Substitutions in a nanobody modelled against a bacterial putative pre-16S rRNA nuclease

Target, a putative pre-16S rRNA nuclease from bacteria: MRRIIGIDFGLSKVGVAISDPSGIISMPLEVIRYKEQKDLVKSLKKIALEKNVKTLVIGYPLNMNYKENNMTEIIDKFKIIMEKNDFEIYLEDERLSSEYAKKIMRQQNIKTGKNKEMVDVLAASIILQTYLDRKK

Starting nanobody (the binder), numbered sequentially along its chain: QVQLVESGGGLVQAGGTLKLSCAASGSTFPFYRMAWYRQAPGKQRELVASIFLDRMIYYADSVKGRFTISKDNAENTLYLRMNSLKPEDTAVYYCKAESLGPGGLESYWGQGTQVTVSS

Modelled complex:
């Protein structure tokens, strides 16, 4: 069964989650740090090959109150690039996932600086889990 | 040290009801996911039900409508109420918990509790 990757997209780092082999639950995987988009693409292609992944689920910040959302434009361009690299791309509403991640971080005091990467992978896992629950 | 202790298993007639409990102790961090798995003799361990972020609930198709997962955050205890039990539900039931702590992502398993459903 082909696994699915979830992505919490960022300008210098991305959180990565992966589905279990049955495609039911999301699991945190890693954070990819990068400077140039080509390096991010290369890193994702390596992980996808190792894990037999063709589908990426990317968090998409749908905030209608702020029409000048530069992040959605960047994600749209990233989607096109990944599609040209033979990935199937789905966008998932990040608003709900971000609120859940913030709630957990407050409850656990994870923002003490030592666990920022874990916050990113948890956000990616929430994004992916939301997609998996909706798709079933 | 985090410990998960399952209880509430036993022998029951088909059509019966059991309520499993998983008491968590020793955790300094909340669990973002808790789940019940089961393993029948000669089979792989399978996911039965899961609660993610206290809101996103999953049930395996084989138990949907018969089993109810719930969590008591004050007691840090996970429950599985099992109604209309069938011989096919016979398995060791395991509790799993996942947390995000200073050392990273951690998962914990209980030792399991036996459920036997006689025909």
């Amino acid at each position: 069964m082909r696994r699915i990757i979830g992505i919490d997209f960022g300008l210098s780092k991305v959180g990565v989650a992966i589905s279990d082999p049955s495609g039911i639950i999301s699991m945190p995987l890693e954070v990819i740090r990068y400077k140039e988009q080509k390096d991010l693409v290369k890193s994702l292609k390596k992980i996808a090959l190792e894990k037999n992944v063709k589908t990426l689920v990317i968090g998409y910040p749908l905030n209608m109150n702020y029409k000048e959302n530069n992040m959605t434009e960047i994600i749209d361009k990233f989607k096109i690039i990944m599609e040209k690299n033979d990935f199937e791309i789905y966008l998932e509403d990040e608003r709900l996932s971000s609120e859940y991640a913030k709630k957990i971080m407050r409850q656990q005091n994870i923002k003490t600086g030592k666990n920022k990467e874990m916050v990113d992978v948890l956000a990616a896992s929430i994004i992916l889990q939301t997609y998996l629950d909706r798709k079933k | 040290q985090v410990q998960l202790v399952e209880s509430g298993g036993g022998l029951v007639q088909a059509g019966g009801t059991l309520k499993l409990s998983c008491a968590a102790s020793g955790s300094t961090f909340p669990f973002y996911r808790m789940a019940w798995y089961r393993q029948a003799p000669g089979k792989q361990r399978e996911l039965v039900a899961s609660i993610f972020l206290d809101r996103m609930i999953y049930y395996a198709d084989s138990v949907k409508g018969r089993f109810t997962i719930s969590k008591d955050n004050a007691e840090n205890t996970l429950y599985l109420r099992m109604n209309s039990l069938k011989p096919e539900d016979t398995a060791v039931y395991y509790c799993k918990a996942e947390s995000l702590g200073p050392g990273g992502l951690e998962s914990y398993w209980g030792q399991g509790t036996q459920v036997t459903v006689s025909s």

All structures, and all judgments of whether a substitution helped, harmed or left binding unchanged, were computed rather than measured.

Step 1 introduced F52→S and L53→F into CDR2 of the starting binder and was predicted to weaken binding greatly. F52 had rested against target I126 and Q129, and L53 against target Y100, I104 and I126. The variant could not be placed reliably. Serine may have left a gap, or phenylalanine may have crowded the target helices.

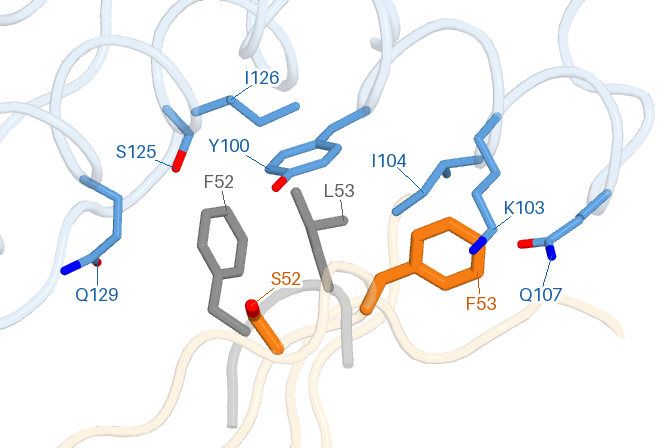
F52→S and L53→F overlaid on the earlier pose near target Y100, I104, I126 and Q129, with old side chains gray, new ones orange and target residues blue. In every panel, a dashed line is a polar contact in that particular model; the description keeps to bonds found in a majority of the models.

Step 2 combined L53→V with G101→A in CDR3 and was expected to enhance affinity. The shorter valine kept target I126 but gave up Y100 and I104. G101 had grazed target N115, whereas alanine had no steady partner, and binder R33 lost its hydrogen bond to target Q129. These contacts did not explain the gain. Both substitutions were carried forward in the incumbent, the best design so far.

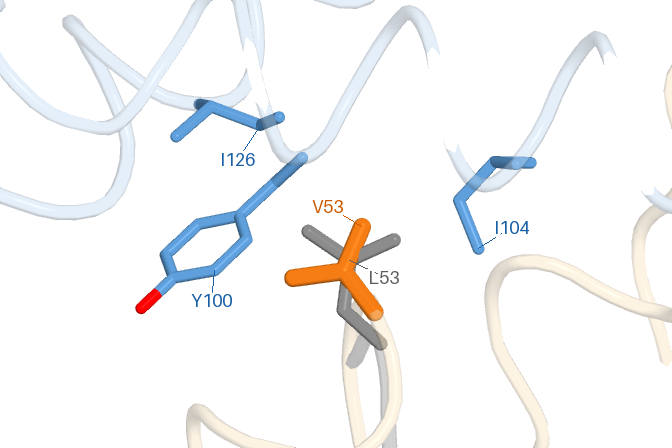
L53→V beside target Y100, I104 and I126.

In step 3, Y32→H in CDR1 and R55→S in CDR2 gave a much lower predicted affinity than the incumbent. Y32 had packed against target L122, while R55 both lay against and hydrogen-bonded to target Y100. No dependable pose emerged. Histidine offers less nonpolar surface than tyrosine and serine lacks arginine's reach, so either could have been responsible.

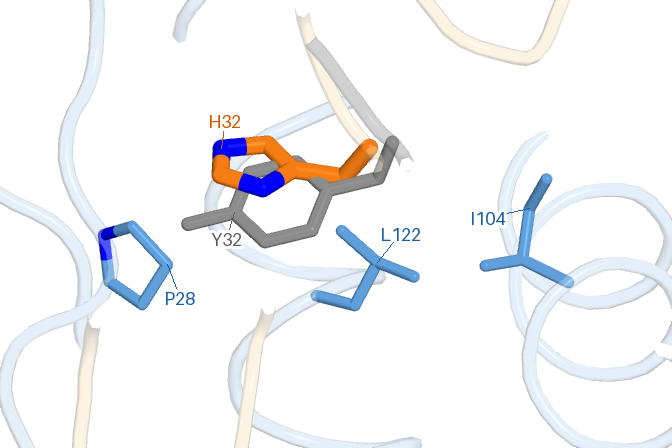
Y32→H overlaid on the earlier pose near target P28, I104 and L122.

Step 4, L100→S and P102→S in CDR3, was strongly disfavored by the calculation. Binder L100 had leaned on target M118, and P102 had only brushed target N115. The variant's placement was uncertain, but a small hydroxyl side chain would cover methionine poorly, and removing proline may have loosened the loop.

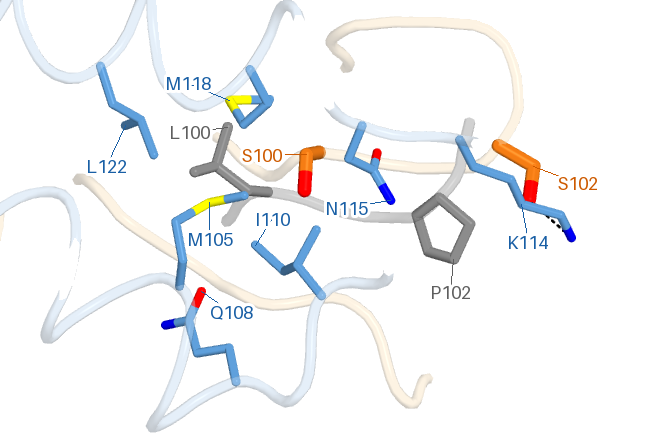
L100→S and P102→S near target N115, M118 and L122.

Step 5 paired R33→D in CDR1 with Y58→W in CDR2 and was expected to reduce affinity sharply. R33 had lain along target I25 and hydrogen-bonded to the backbone of S26, and Y58 had touched target I24. The model settled on no clear pose. Aspartate is short and cannot replace arginine as a hydrogen-bond donor, though the bulkier tryptophan may also have interfered.

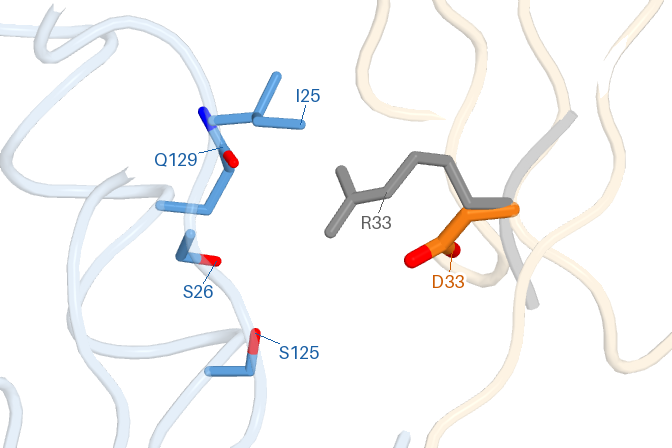
R33→D overlaid on the earlier pose near target I25, S26 and Q129.

With R55→S and M56→K in step 6, predicted affinity was far lower. The substitutions removed the arginine that engaged target Y100 and put a charge where methionine had covered target Q129 and T130. No trustworthy pose resulted. Both variants carrying serine at binder position 55 had now fared badly, although each had a second substitution.

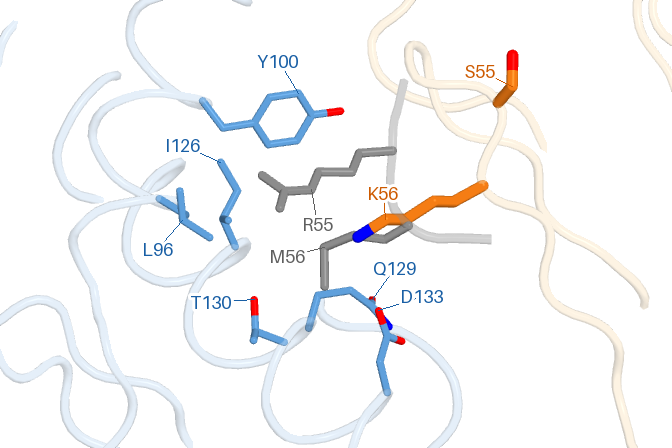
R55→S and M56→K near target Y100, Q129, T130 and D133.

Step 7 made E98→F and L105→V in CDR3 and was predicted to strengthen binding. E98 had lacked a steady partner, whereas phenylalanine lightly touched target I25. Valine kept the leucine's contact with target P28, and binder R33 regained its hydrogen bond to target Q129. Exchanging a charge for a nonpolar ring near isoleucine plausibly helped, though the two effects were not separated. This variant became the incumbent.

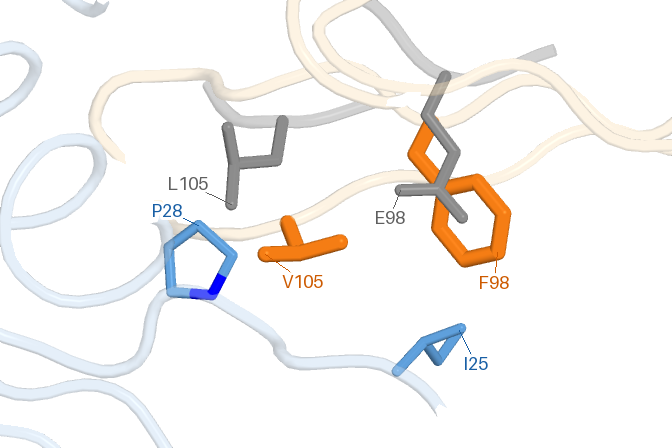
E98→F and L105→V beside target I25 and P28.

Step 8, F31→Q in CDR1 with M56→T in CDR2, was predicted to weaken binding considerably. F31 had made only glancing contact with target Q108, while M56 had packed against target Q129 and T130. The variant had no reliable pose. Threonine may have been too short to replace methionine, or F31 may have helped shape its own loop.

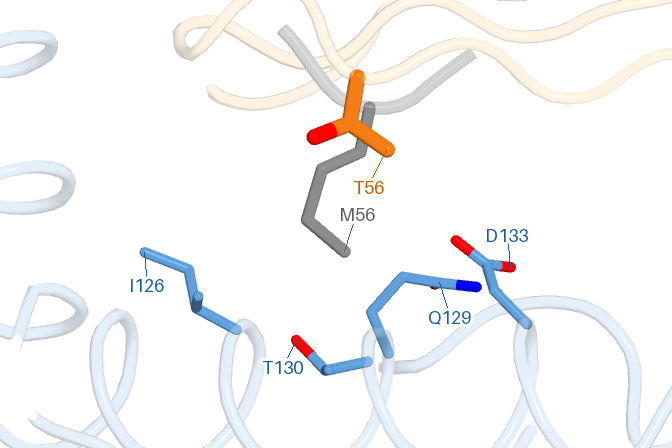
M56→T overlaid on the earlier pose near target Q129, T130 and D133.

The calculation strongly disfavored F52→H and M56→Y in step 9. In the incumbent, binder F52 spread across target L122, S125, I126 and Q129, with M56 further along the same helix at Q129 and T130. The variant's position was unresolved. A more polar ring may have suited the leucine and isoleucine less well, and tyrosine may have been too rigid to stand in for methionine.

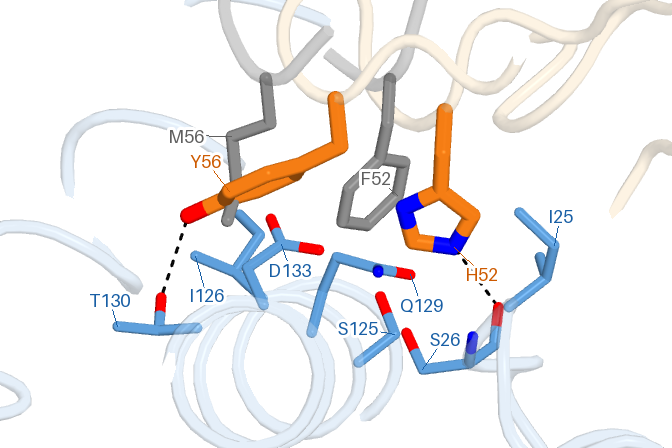
F52→H and M56→Y near target S125, I126, Q129 and T130.

Step 10 introduced R33→K and L100→T and was expected to reduce affinity greatly. R33 had packed on target I25 and linked the S26 backbone to Q129 through hydrogen bonds, while binder L100 had nestled against target P28, M118 and V121. No convincing pose was found. Lysine keeps the charge but lacks arginine's branched array of donors, and threonine, like serine earlier, is smaller and more polar than leucine.

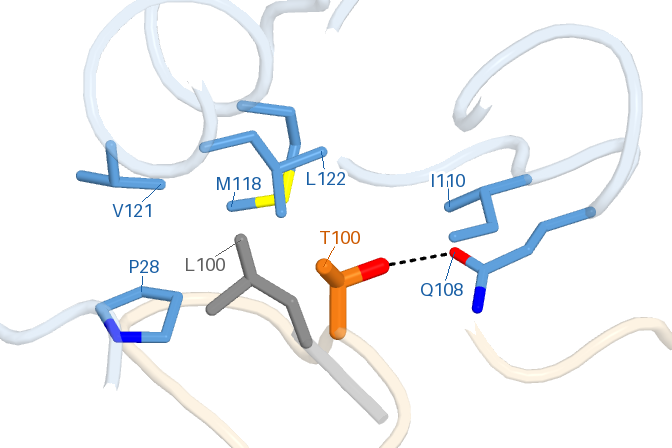
L100→T near target P28, M118, V121 and L122.

In step 11, V53→I and D54→N in CDR2 left predicted affinity essentially unchanged. Valine had by then been touching target L122 and I126, whereas isoleucine touched I104 and I126. The faint contact of binder position 54 moved from target I104 to Q108, and framework residue L47 met target I24. One hydrophobic contact had apparently been traded for another, and the incumbent was retained.

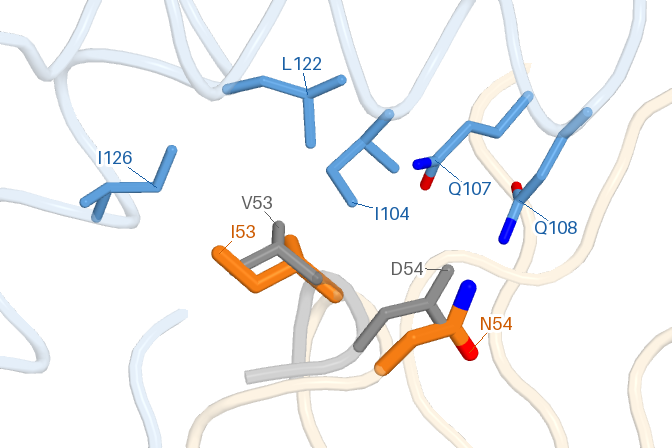
V53→I and D54→N beside target I104, Q108, L122 and I126.

Step 12, V53→D with A101→V, gave a much lower predicted affinity. Aspartate left target L122 and I126, hydrogen-bonded to Y100 and lay against Y100 and I104. Binder position 101 merely grazed target M118 with either side chain. The pose shifted: binder Y32 lost target P28 and L122, and F52 lost L122, although F52 reached target I104 and L47 reached I24 and I25. A carboxylate probably suited this hydrophobic patch poorly, despite its new hydrogen bond.

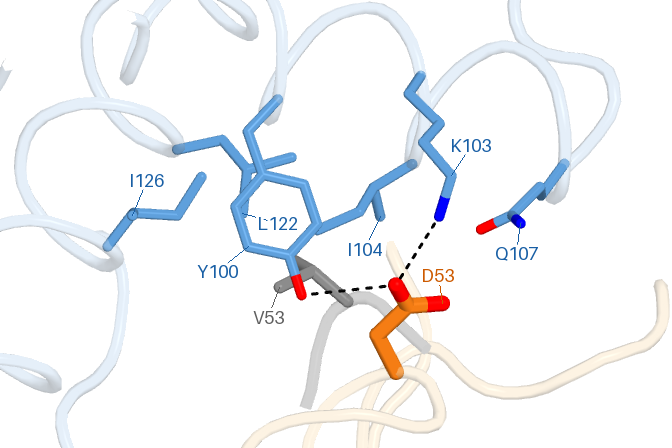
V53→D near target Y100, I104, L122 and I126.

Step 13 combined R33→Q with Y58→F and was predicted to weaken binding substantially. Glutamine only skimmed target I25 and S26, without arginine's hydrogen bonds to the S26 backbone and Q129. Phenylalanine preserved the tyrosine's packing against target I24 and K136. Binder F52 lost target L122, while L47 gained target I25 and V53 gained target I104. With the contacts of position 58 intact, losing the arginine was the likelier cause.

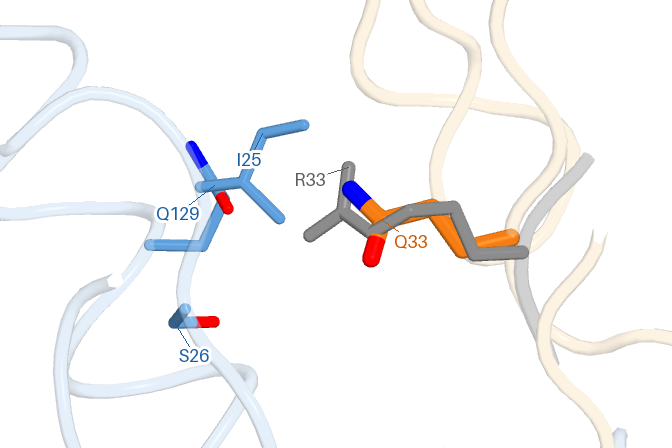
R33→Q beside target I25, S26 and Q129.

Y32→P and F52→N, made in step 14, were heavily disfavored by the calculation. Both removed aromatic rings that had converged on target L122, with Y32 also covering target P28 and F52 extending to target S125, I126 and Q129. The variant could not be positioned with confidence. Neither replacement offers comparable nonpolar surface, and proline may also have distorted CDR1.

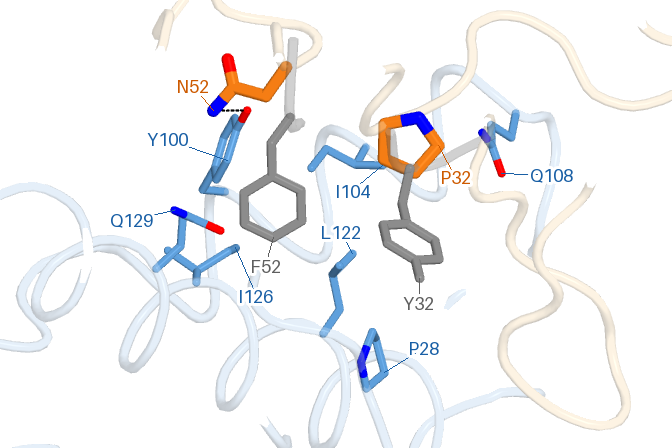
Y32→P and F52→N near target P28, L122, I126 and Q129.

Step 15 introduced P30→F in CDR1 and S99→Q in CDR3 and was expected to enhance affinity. Proline had touched target Q108 and I110; phenylalanine kept both and reached I104, M105, M118 and L122. The backbone of binder F31 gained a hydrogen bond to target Q108, and L47 packed against target I24. Neither side chain at binder position 99 made steady contact. The ring filling a hydrophobic hollow was the probable source of the gain, though it was not tested alone. Both substitutions entered the incumbent.

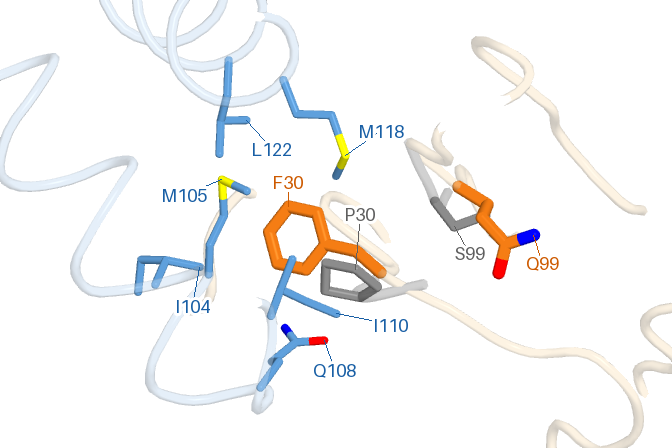
P30→F and S99→Q, with target I104, M105, Q108, I110, M118 and L122.

After R33→L and F98→Y in step 16, predicted affinity was far lower. Leucine still packed against target I25 but could not hydrogen-bond to S26 or Q129. F98 had also rested on target I25, whereas tyrosine only brushed M27. Binder L47 gained target I25, but F29 lost target I110 and F30 lost target M105 and M118. The result suggested that packing alone could not replace the arginine, although the tyrosine may have contributed.

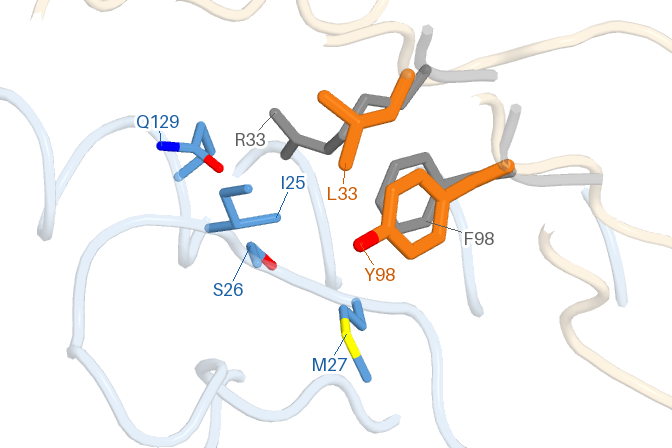
R33→L and F98→Y near target I25, S26, M27 and Q129.

Step 17, F52→T with M56→T, was predicted to weaken binding greatly. Together, the original side chains had covered the target helix from L122 to T130. No reliable pose was obtained, and short, polar threonines would probably have left much of that surface bare.

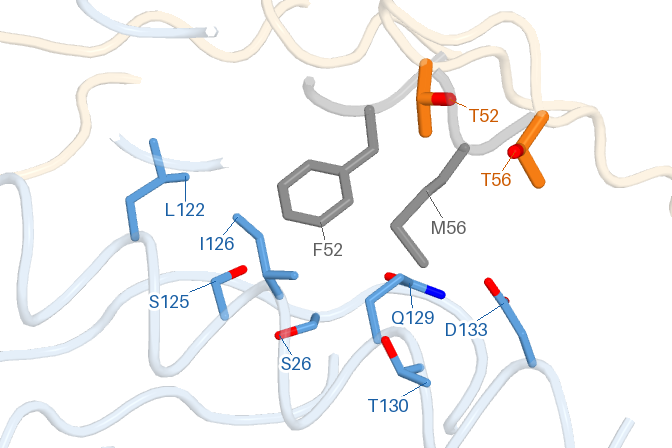
F52→T and M56→T near target L122, I126, Q129 and T130.

The best design overall came from step 15 and carried P30→F, L53→V, E98→F, S99→Q, G101→A and L105→V. Its interface was modelled with confidence, and its predicted affinity was far higher than that of the starting binder.

Final nanobody: QVQLVESGGGLVQAGGTLKLSCAASGSTFFFYRMAWYRQAPGKQRELVASIFVDRMIYYADSVKGRFTISKDNAENTLYLRMNSLKPEDTAVYYCKAFQLAPGGVESYWGQGTQVTVSS

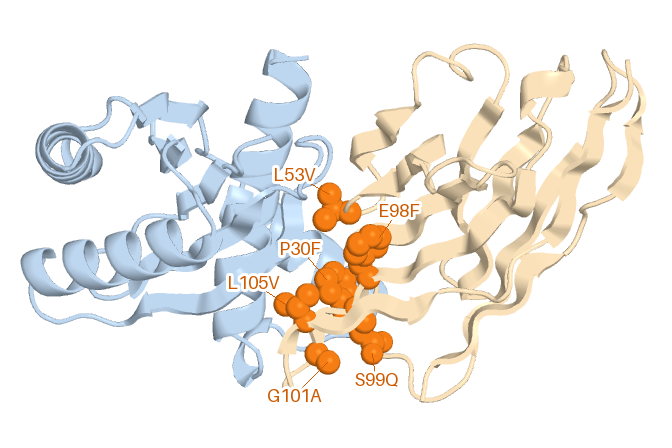
The final complex, with the target pale blue, the binder pale orange and side chains that differ from the start as orange spheres.

The predictions favored broad nonpolar coverage of the target's helices. In the binder, this meant a large aromatic at position 30 against target I104, M105, I110, M118 and L122, tyrosine at 32 over target P28 and L122, and phenylalanine at 52 along target L122 to Q129. Valine or isoleucine suited position 53 beside target I126, methionine suited 56 over target Q129 and T130, and leucine suited 100 against target P28, M118 and V121. Binder L47, Y58, F98 and V105 extended the packing across target I24, I25 and P28.

The main polar feature favored was arginine at binder position 33, hydrogen-bonding to the target's S26 backbone and Q129. Every variant that replaced it was strongly disfavored, as were those that shortened binder R55 beside target Y100. The calculations also argued against smaller or more polar residues at binder positions 32, 52 and 100, a negative charge at 53, and lysine, threonine or tyrosine at 56. Because substitutions were always made in pairs, these preferences remain inferences, firmest where several different replacements pointed the same way.